# Shaping a nanobody against HrpF

The nanobody studied here covers a mostly helical face of the HrpF protein, where acidic side chains surround a tyrosine and a nearby loop carries two lysines. All structures and binding effects come from computer modelling, not from measurement.

The target sequence is: MSIAQISLPKGVGPHAEKLFDAITQASNADELNRAGGKAEGFVLGLESTKAIKSQVAESLYVAYDDAASQRAAELA

The starting nanobody is: EVQLVESGGGLVQPGRSLTLSCAASGFTVSTVLMGWYRQAPGKQRELVAAIHGDDADPADSVKGRFTISRDNAKNSIYLQMNSLRPEDTALYYCAARDFELRRYYWGQGTQVTVSS

Mutations are always in the binder, whose recognition loops are CDR1, CDR2 and CDR3.

1. Phe99 in CDR3 rests against the target's Tyr61. How does Phe99 to Ile affect recognition? Predicted recognition suffers badly, and no reliable pose emerges. A branched aliphatic side chain may be a poor substitute for a flat ring beside this tyrosine.

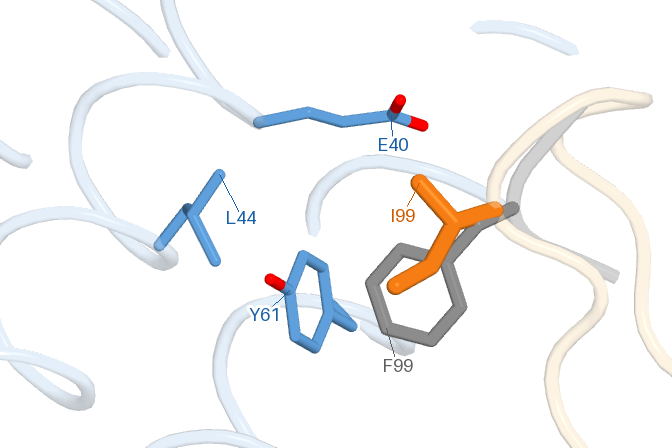
Phe99 to Ile, with the old side chain gray, the new one orange, and target residues Glu40, Leu44 and Tyr61 blue. Each close-up shows one of several predicted models, with close polar atoms joined by dashes; the text goes by what most predictions agree on, which may be fewer bonds.

2. Arg102 in CDR3 hydrogen-bonds to the side chain and backbone of the target's Asn33 and touches Gly36 and Glu40. Will the target be bound less tightly after Arg102 to Lys? Yes, less tightly, by prediction. Lysine forms a salt bridge with Glu40 but loses Asn33, suggesting that arginine's reach and multiple hydrogen-bond donors matter beyond its charge.

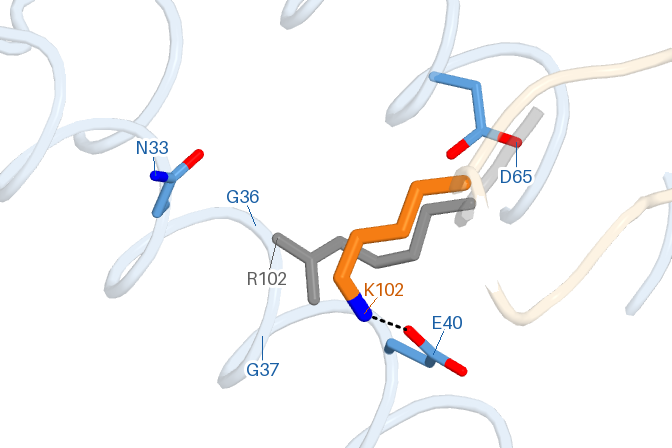
Arg102 to Lys, near the target's Asn33, Gly36 and Glu40.

3. Arg97 in CDR3 forms salt bridges with the target's Glu40 and Asp65 and lies against Tyr61. Is Arg97 to Tyr bad news for binding? Yes, modelled binding falls sharply, leaving no trustworthy pose. A neutral ring probably cannot replace a positive charge between two acids.

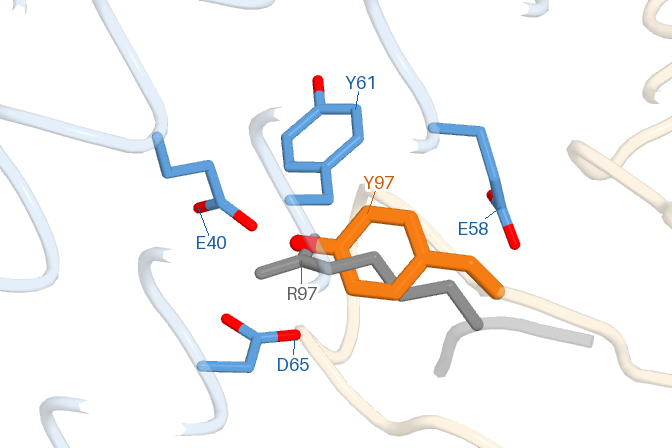
Arg97 to Tyr, laid onto the earlier pose, with the target's Glu40, Tyr61 and Asp65.

4. Tyr104 in CDR3 hydrogen-bonds to the target's Glu58 and also touches Tyr61, Val62 and Asp65. Does Tyr104 to Glu make a stronger or weaker binder? Much weaker, the prediction says. The pose is uncertain, but repulsion from Glu58 and Asp65 is a likely cause.

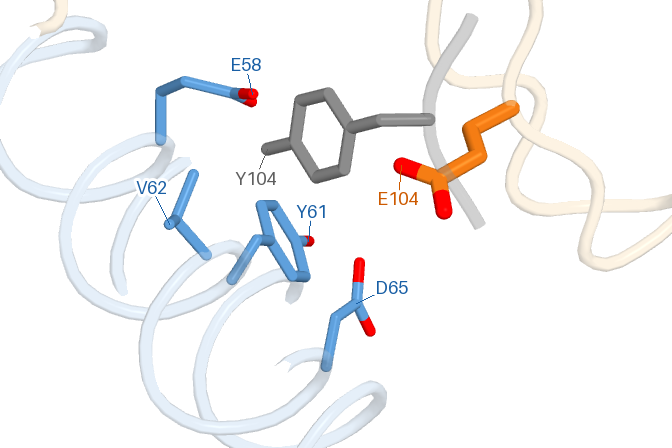
Tyr104 to Glu, among the target's Glu58, Tyr61, Val62 and Asp65.

5. Asp55 in CDR2 pairs with the target's Lys53 and hydrogen-bonds with Ser54, while sitting near the like-charged Glu47. What does Asp55 to Leu do to recognition? Computed recognition deteriorates greatly, with no dependable pose. Losing the polar contacts presumably outweighs any relief from repulsion.

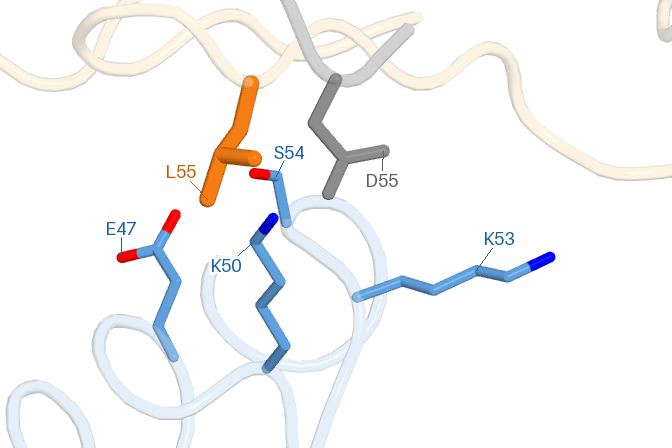
Asp55 to Leu, beside the target's Glu47, Lys53 and Ser54.

6. Ala59 in CDR2 only grazes the target's Gln55, while the binder's Asp55 and Tyr104 hold the contacts just described. Do Asp55 to Thr, Ala59 to Arg and Tyr104 to Asn together loosen binding? Yes, looser binding is expected. The pose is unreliable, and the loss cannot be assigned to any one mutation.

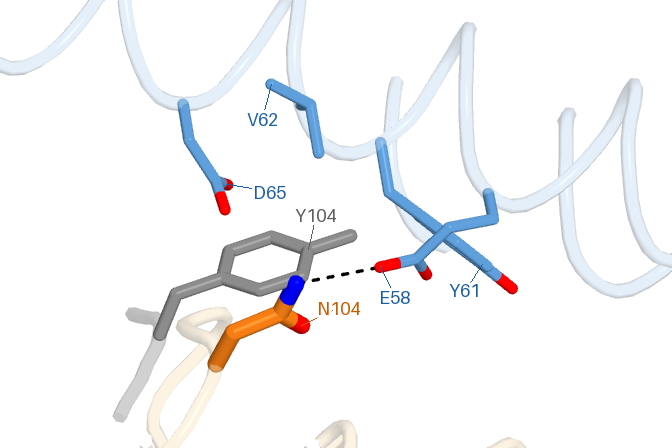
Tyr104 to Asn, with the target's Glu58, Tyr61, Val62 and Asp65.

7. Is Tyr104 to His, replacing the ring that hydrogen-bonds to the target's Glu58, bad news? No, predicted binding rises, and this becomes the best design so far, carrying His104 forward. Histidine hydrogen-bonds to both Glu58 and Asp65 of the target while still contacting Tyr61 and Val62. Its compact ring, with two nitrogens, seems well suited to linking these acids.

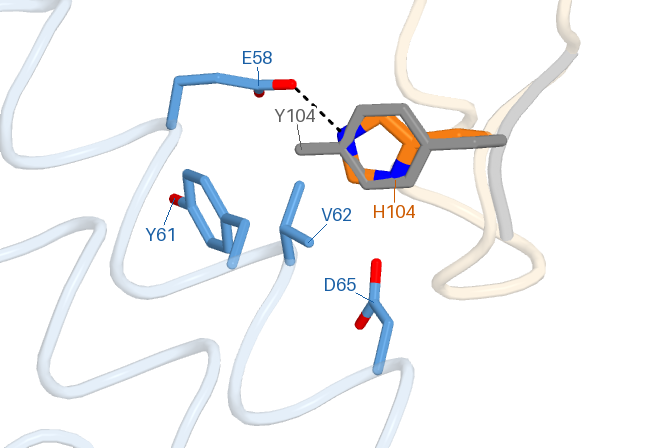
Tyr104 to His, with the target's Glu58, Tyr61, Val62 and Asp65.

8. Leu33 in CDR1 leans on the target's Glu58 and Tyr61, Asp55 meets its Lys53 and Ser54, and Phe99 its Tyr61. Is a design with Leu33 to Val, Asp55 to Gln and Phe99 to Leu stronger or weaker than the best design so far? Far weaker in the model, and without a credible pose. Trimming two side chains around Tyr61 may contribute, though the effects are inseparable here.

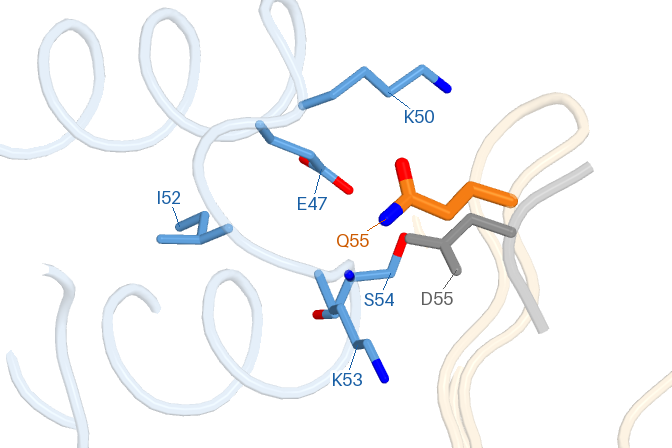
Asp55 to Gln, near the target's Glu47, Lys50, Lys53 and Ser54.

9. Pro58 in CDR2 scarcely reaches the target's Gln55. How does recognition respond to Pro58 to Arg? It is predicted to suffer severely. Arginine hardly touches the target either, but the binder's Tyr37 loses its packing against target Glu58, and Ala50 its backbone hydrogen bond to target Ser54, despite other new contacts with that serine. Proline's rigidity may help position its neighbours.

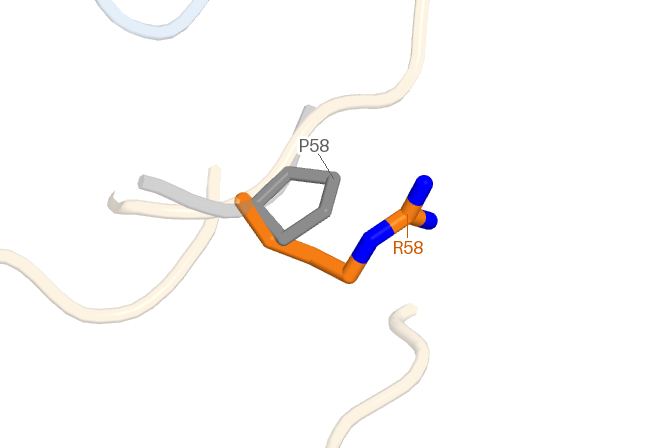
Pro58 to Arg, with no target residue close enough to draw.

10. The binder's Asp55, Ala59 and Phe99 touch the target's Ser54, Gln55 and Tyr61, respectively. Will the target be held less tightly after Asp55 to Tyr, Ala59 to Leu and Phe99 to His? Yes, computed binding weakens. Tyr55 meets target Lys50, Leu59 keeps Gln55, and His99 retains Tyr61 while adding Leu44 and a hydrogen bond to Glu40. These gains may not repay the lost hydrogen bonds to target Ser54 and Gln55, though no single mutation can be blamed.

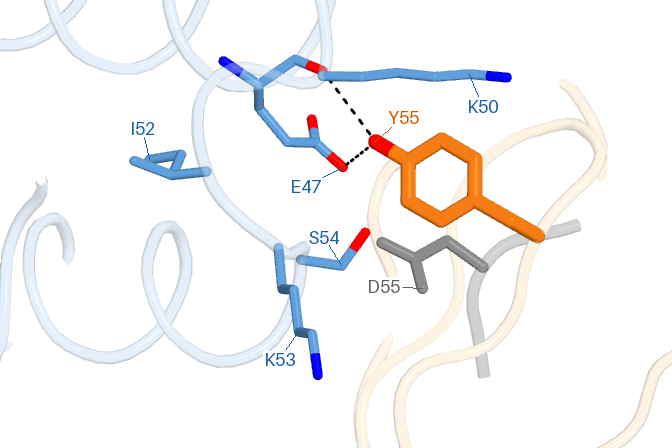
Asp55 to Tyr, beside the target's Lys50, Lys53 and Ser54.

11. Leu33 sits against the target's Glu58 and Tyr61. Does Leu33 to Tyr spell trouble? Yes, predicted binding drops steeply. Tyrosine contacts target Glu47 instead, and the salt bridge from framework Arg45 to target Asp66 disappears. The ring is probably too bulky for leucine's place.

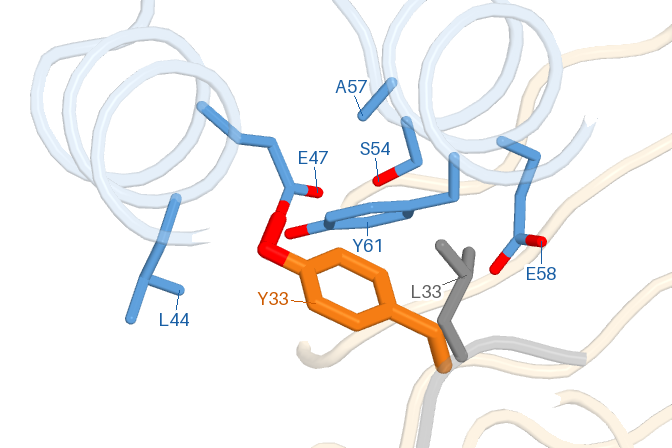
Leu33 to Tyr, among the target's Glu47, Ser54, Glu58 and Tyr61.

12. Arg102 still reaches the target's Asn33, Gly36 and Glu40. Is the Arg102 to Ser design stronger or weaker than the best design so far? Weaker, as modelled. Serine hydrogen-bonds to Glu40 but, like lysine, gives up Asn33, which again points to the value of that contact.

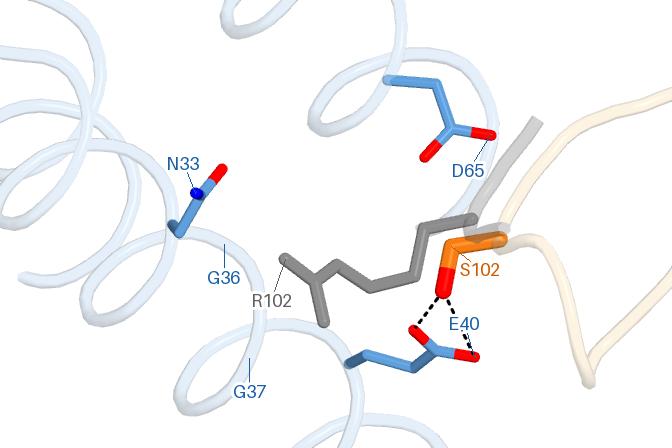
Arg102 to Ser, near the target's Asn33, Gly36 and Glu40.

13. Asp57 in CDR2 pairs with the target's Lys53 and hydrogen-bonds to its Gln55 backbone, Arg97 bridges its Glu40 and Asp65, and Phe99 touches its Tyr61. What happens to recognition with Asp57 to Glu, Arg97 to Asn and Phe99 to His? Predicted recognition is far poorer, with no convincing pose. Losing Arg97's salt bridges is a plausible cause, given design 3, but it is not isolated here.

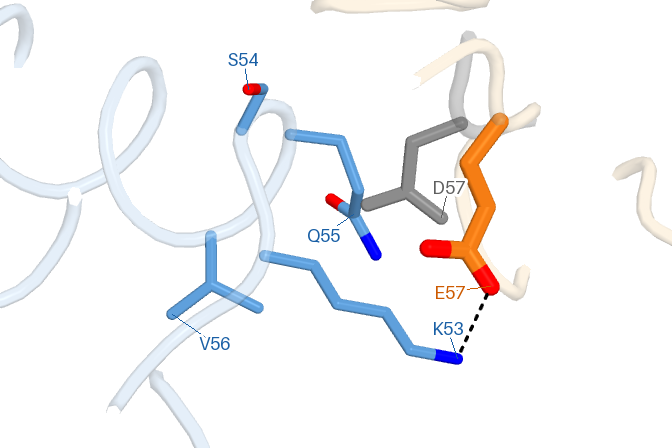
Asp57 to Glu, beside the target's Lys53, Ser54 and Gln55.

14. Ala50 in CDR2 contacts the target's Ser54 and Gln55, Asp55 bonds to its Ser54 near Glu47, and Arg103 in CDR3 just brushes its Asp65. Will binding be less tight after Ala50 to Val, Asp55 to Asn and Arg103 to Tyr? No, it is predicted to be tighter, and all three join His104 in the best design so far. Val50 adds packing against target Glu58, Asn55 hydrogen-bonds to target Lys50, and Tyr103 stays peripheral. Fuller packing and less repulsion from Glu47 may both help, but the credit belongs to the set.

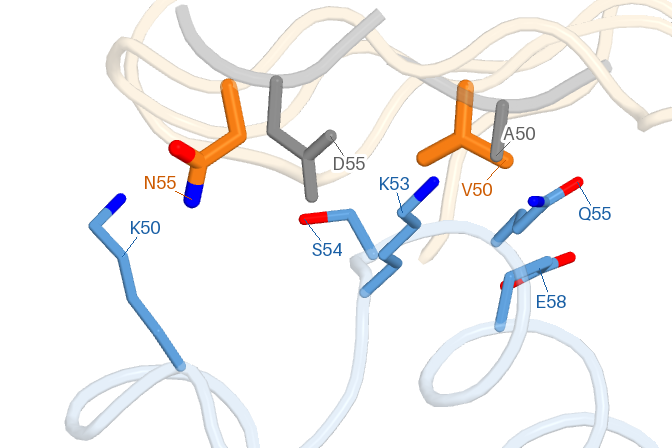
Ala50 to Val and Asp55 to Asn, with the target's Lys50, Ser54, Gln55 and Glu58.

15. His104 links the target's Glu58 and Asp65 and touches Tyr61 and Val62. Is His104 to Arg bad news? Yes, modelled binding suffers. Arginine forms salt bridges with both acids and keeps Val62 but loses Tyr61, so a well-fitted polar ring appears to count for more than charge here.

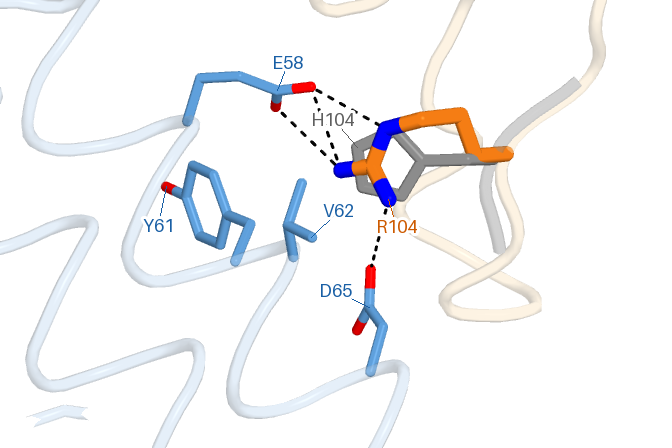
His104 to Arg, among the target's Glu58, Tyr61, Val62 and Asp65.

16. Leu33 contacts the target's Glu58 and Tyr61, while Asn55 and Asp57 hydrogen-bond to its Lys50 and Ser54 backbone, respectively. Do Leu33 to Ala, Asn55 to Asp and Asp57 to Tyr give a stronger or weaker binder? A much weaker one is predicted, with no reliable pose. Lost packing, renewed repulsion and a lost hydrogen bond could each contribute.

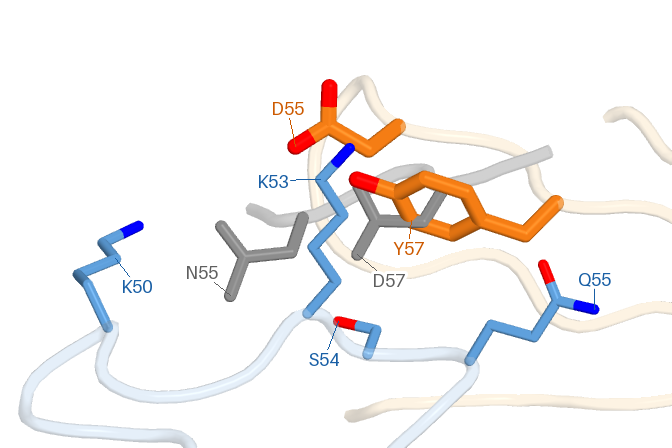
Asp57 to Tyr and Asn55 to Asp, near the target's Lys50, Lys53, Ser54 and Gln55.

Design 14 is the best overall, with far better predicted binding than the start. It combines Ala50 to Val, Asp55 to Asn, Arg103 to Tyr and Tyr104 to His.

Its sequence is: EVQLVESGGGLVQPGRSLTLSCAASGFTVSTVLMGWYRQAPGKQRELVAVIHGDNADPADSVKGRFTISRDNAKNSIYLQMNSLRPEDTALYYCAARDFELRYHYWGQGTQVTVSS

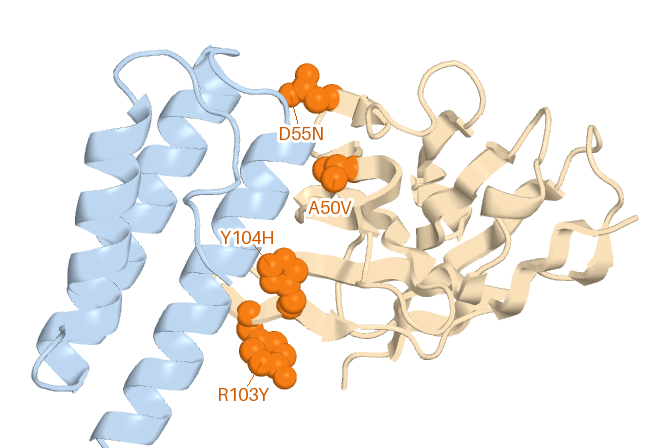
The final complex, with the target pale blue, the binder pale orange and the changed side chains as orange spheres.

Against HrpF, the predictions favor a CDR3 that complements the acids while staying in contact with the target's Tyr61. That means Arg97 between target Glu40 and Asp65, Phe99 against Tyr61, Arg102 reaching Asn33, and His104 linking Glu58 and Asp65. The histidine is the only gain traced to a single mutation.

Elsewhere, they favor modest hydrophobic side chains, Leu33 and Val50, against the target's Glu58, with neutral, polar Asn55 by its Lys50 and Asp57 by its Ser54 backbone. Val50 and Asn55 are supported only as part of a group, and Asp57 is never changed alone. The binder's Tyr37, Leu47 and His52 also make contacts but remain untested.

The predictions disfavor an acid at binder position 104, a bulky ring at 33 or 97, isoleucine at 99, leucine at 55 and shorter side chains at 102. They also favor keeping Pro58 despite its scant contact, and they warn against trading an existing fit for a new salt bridge.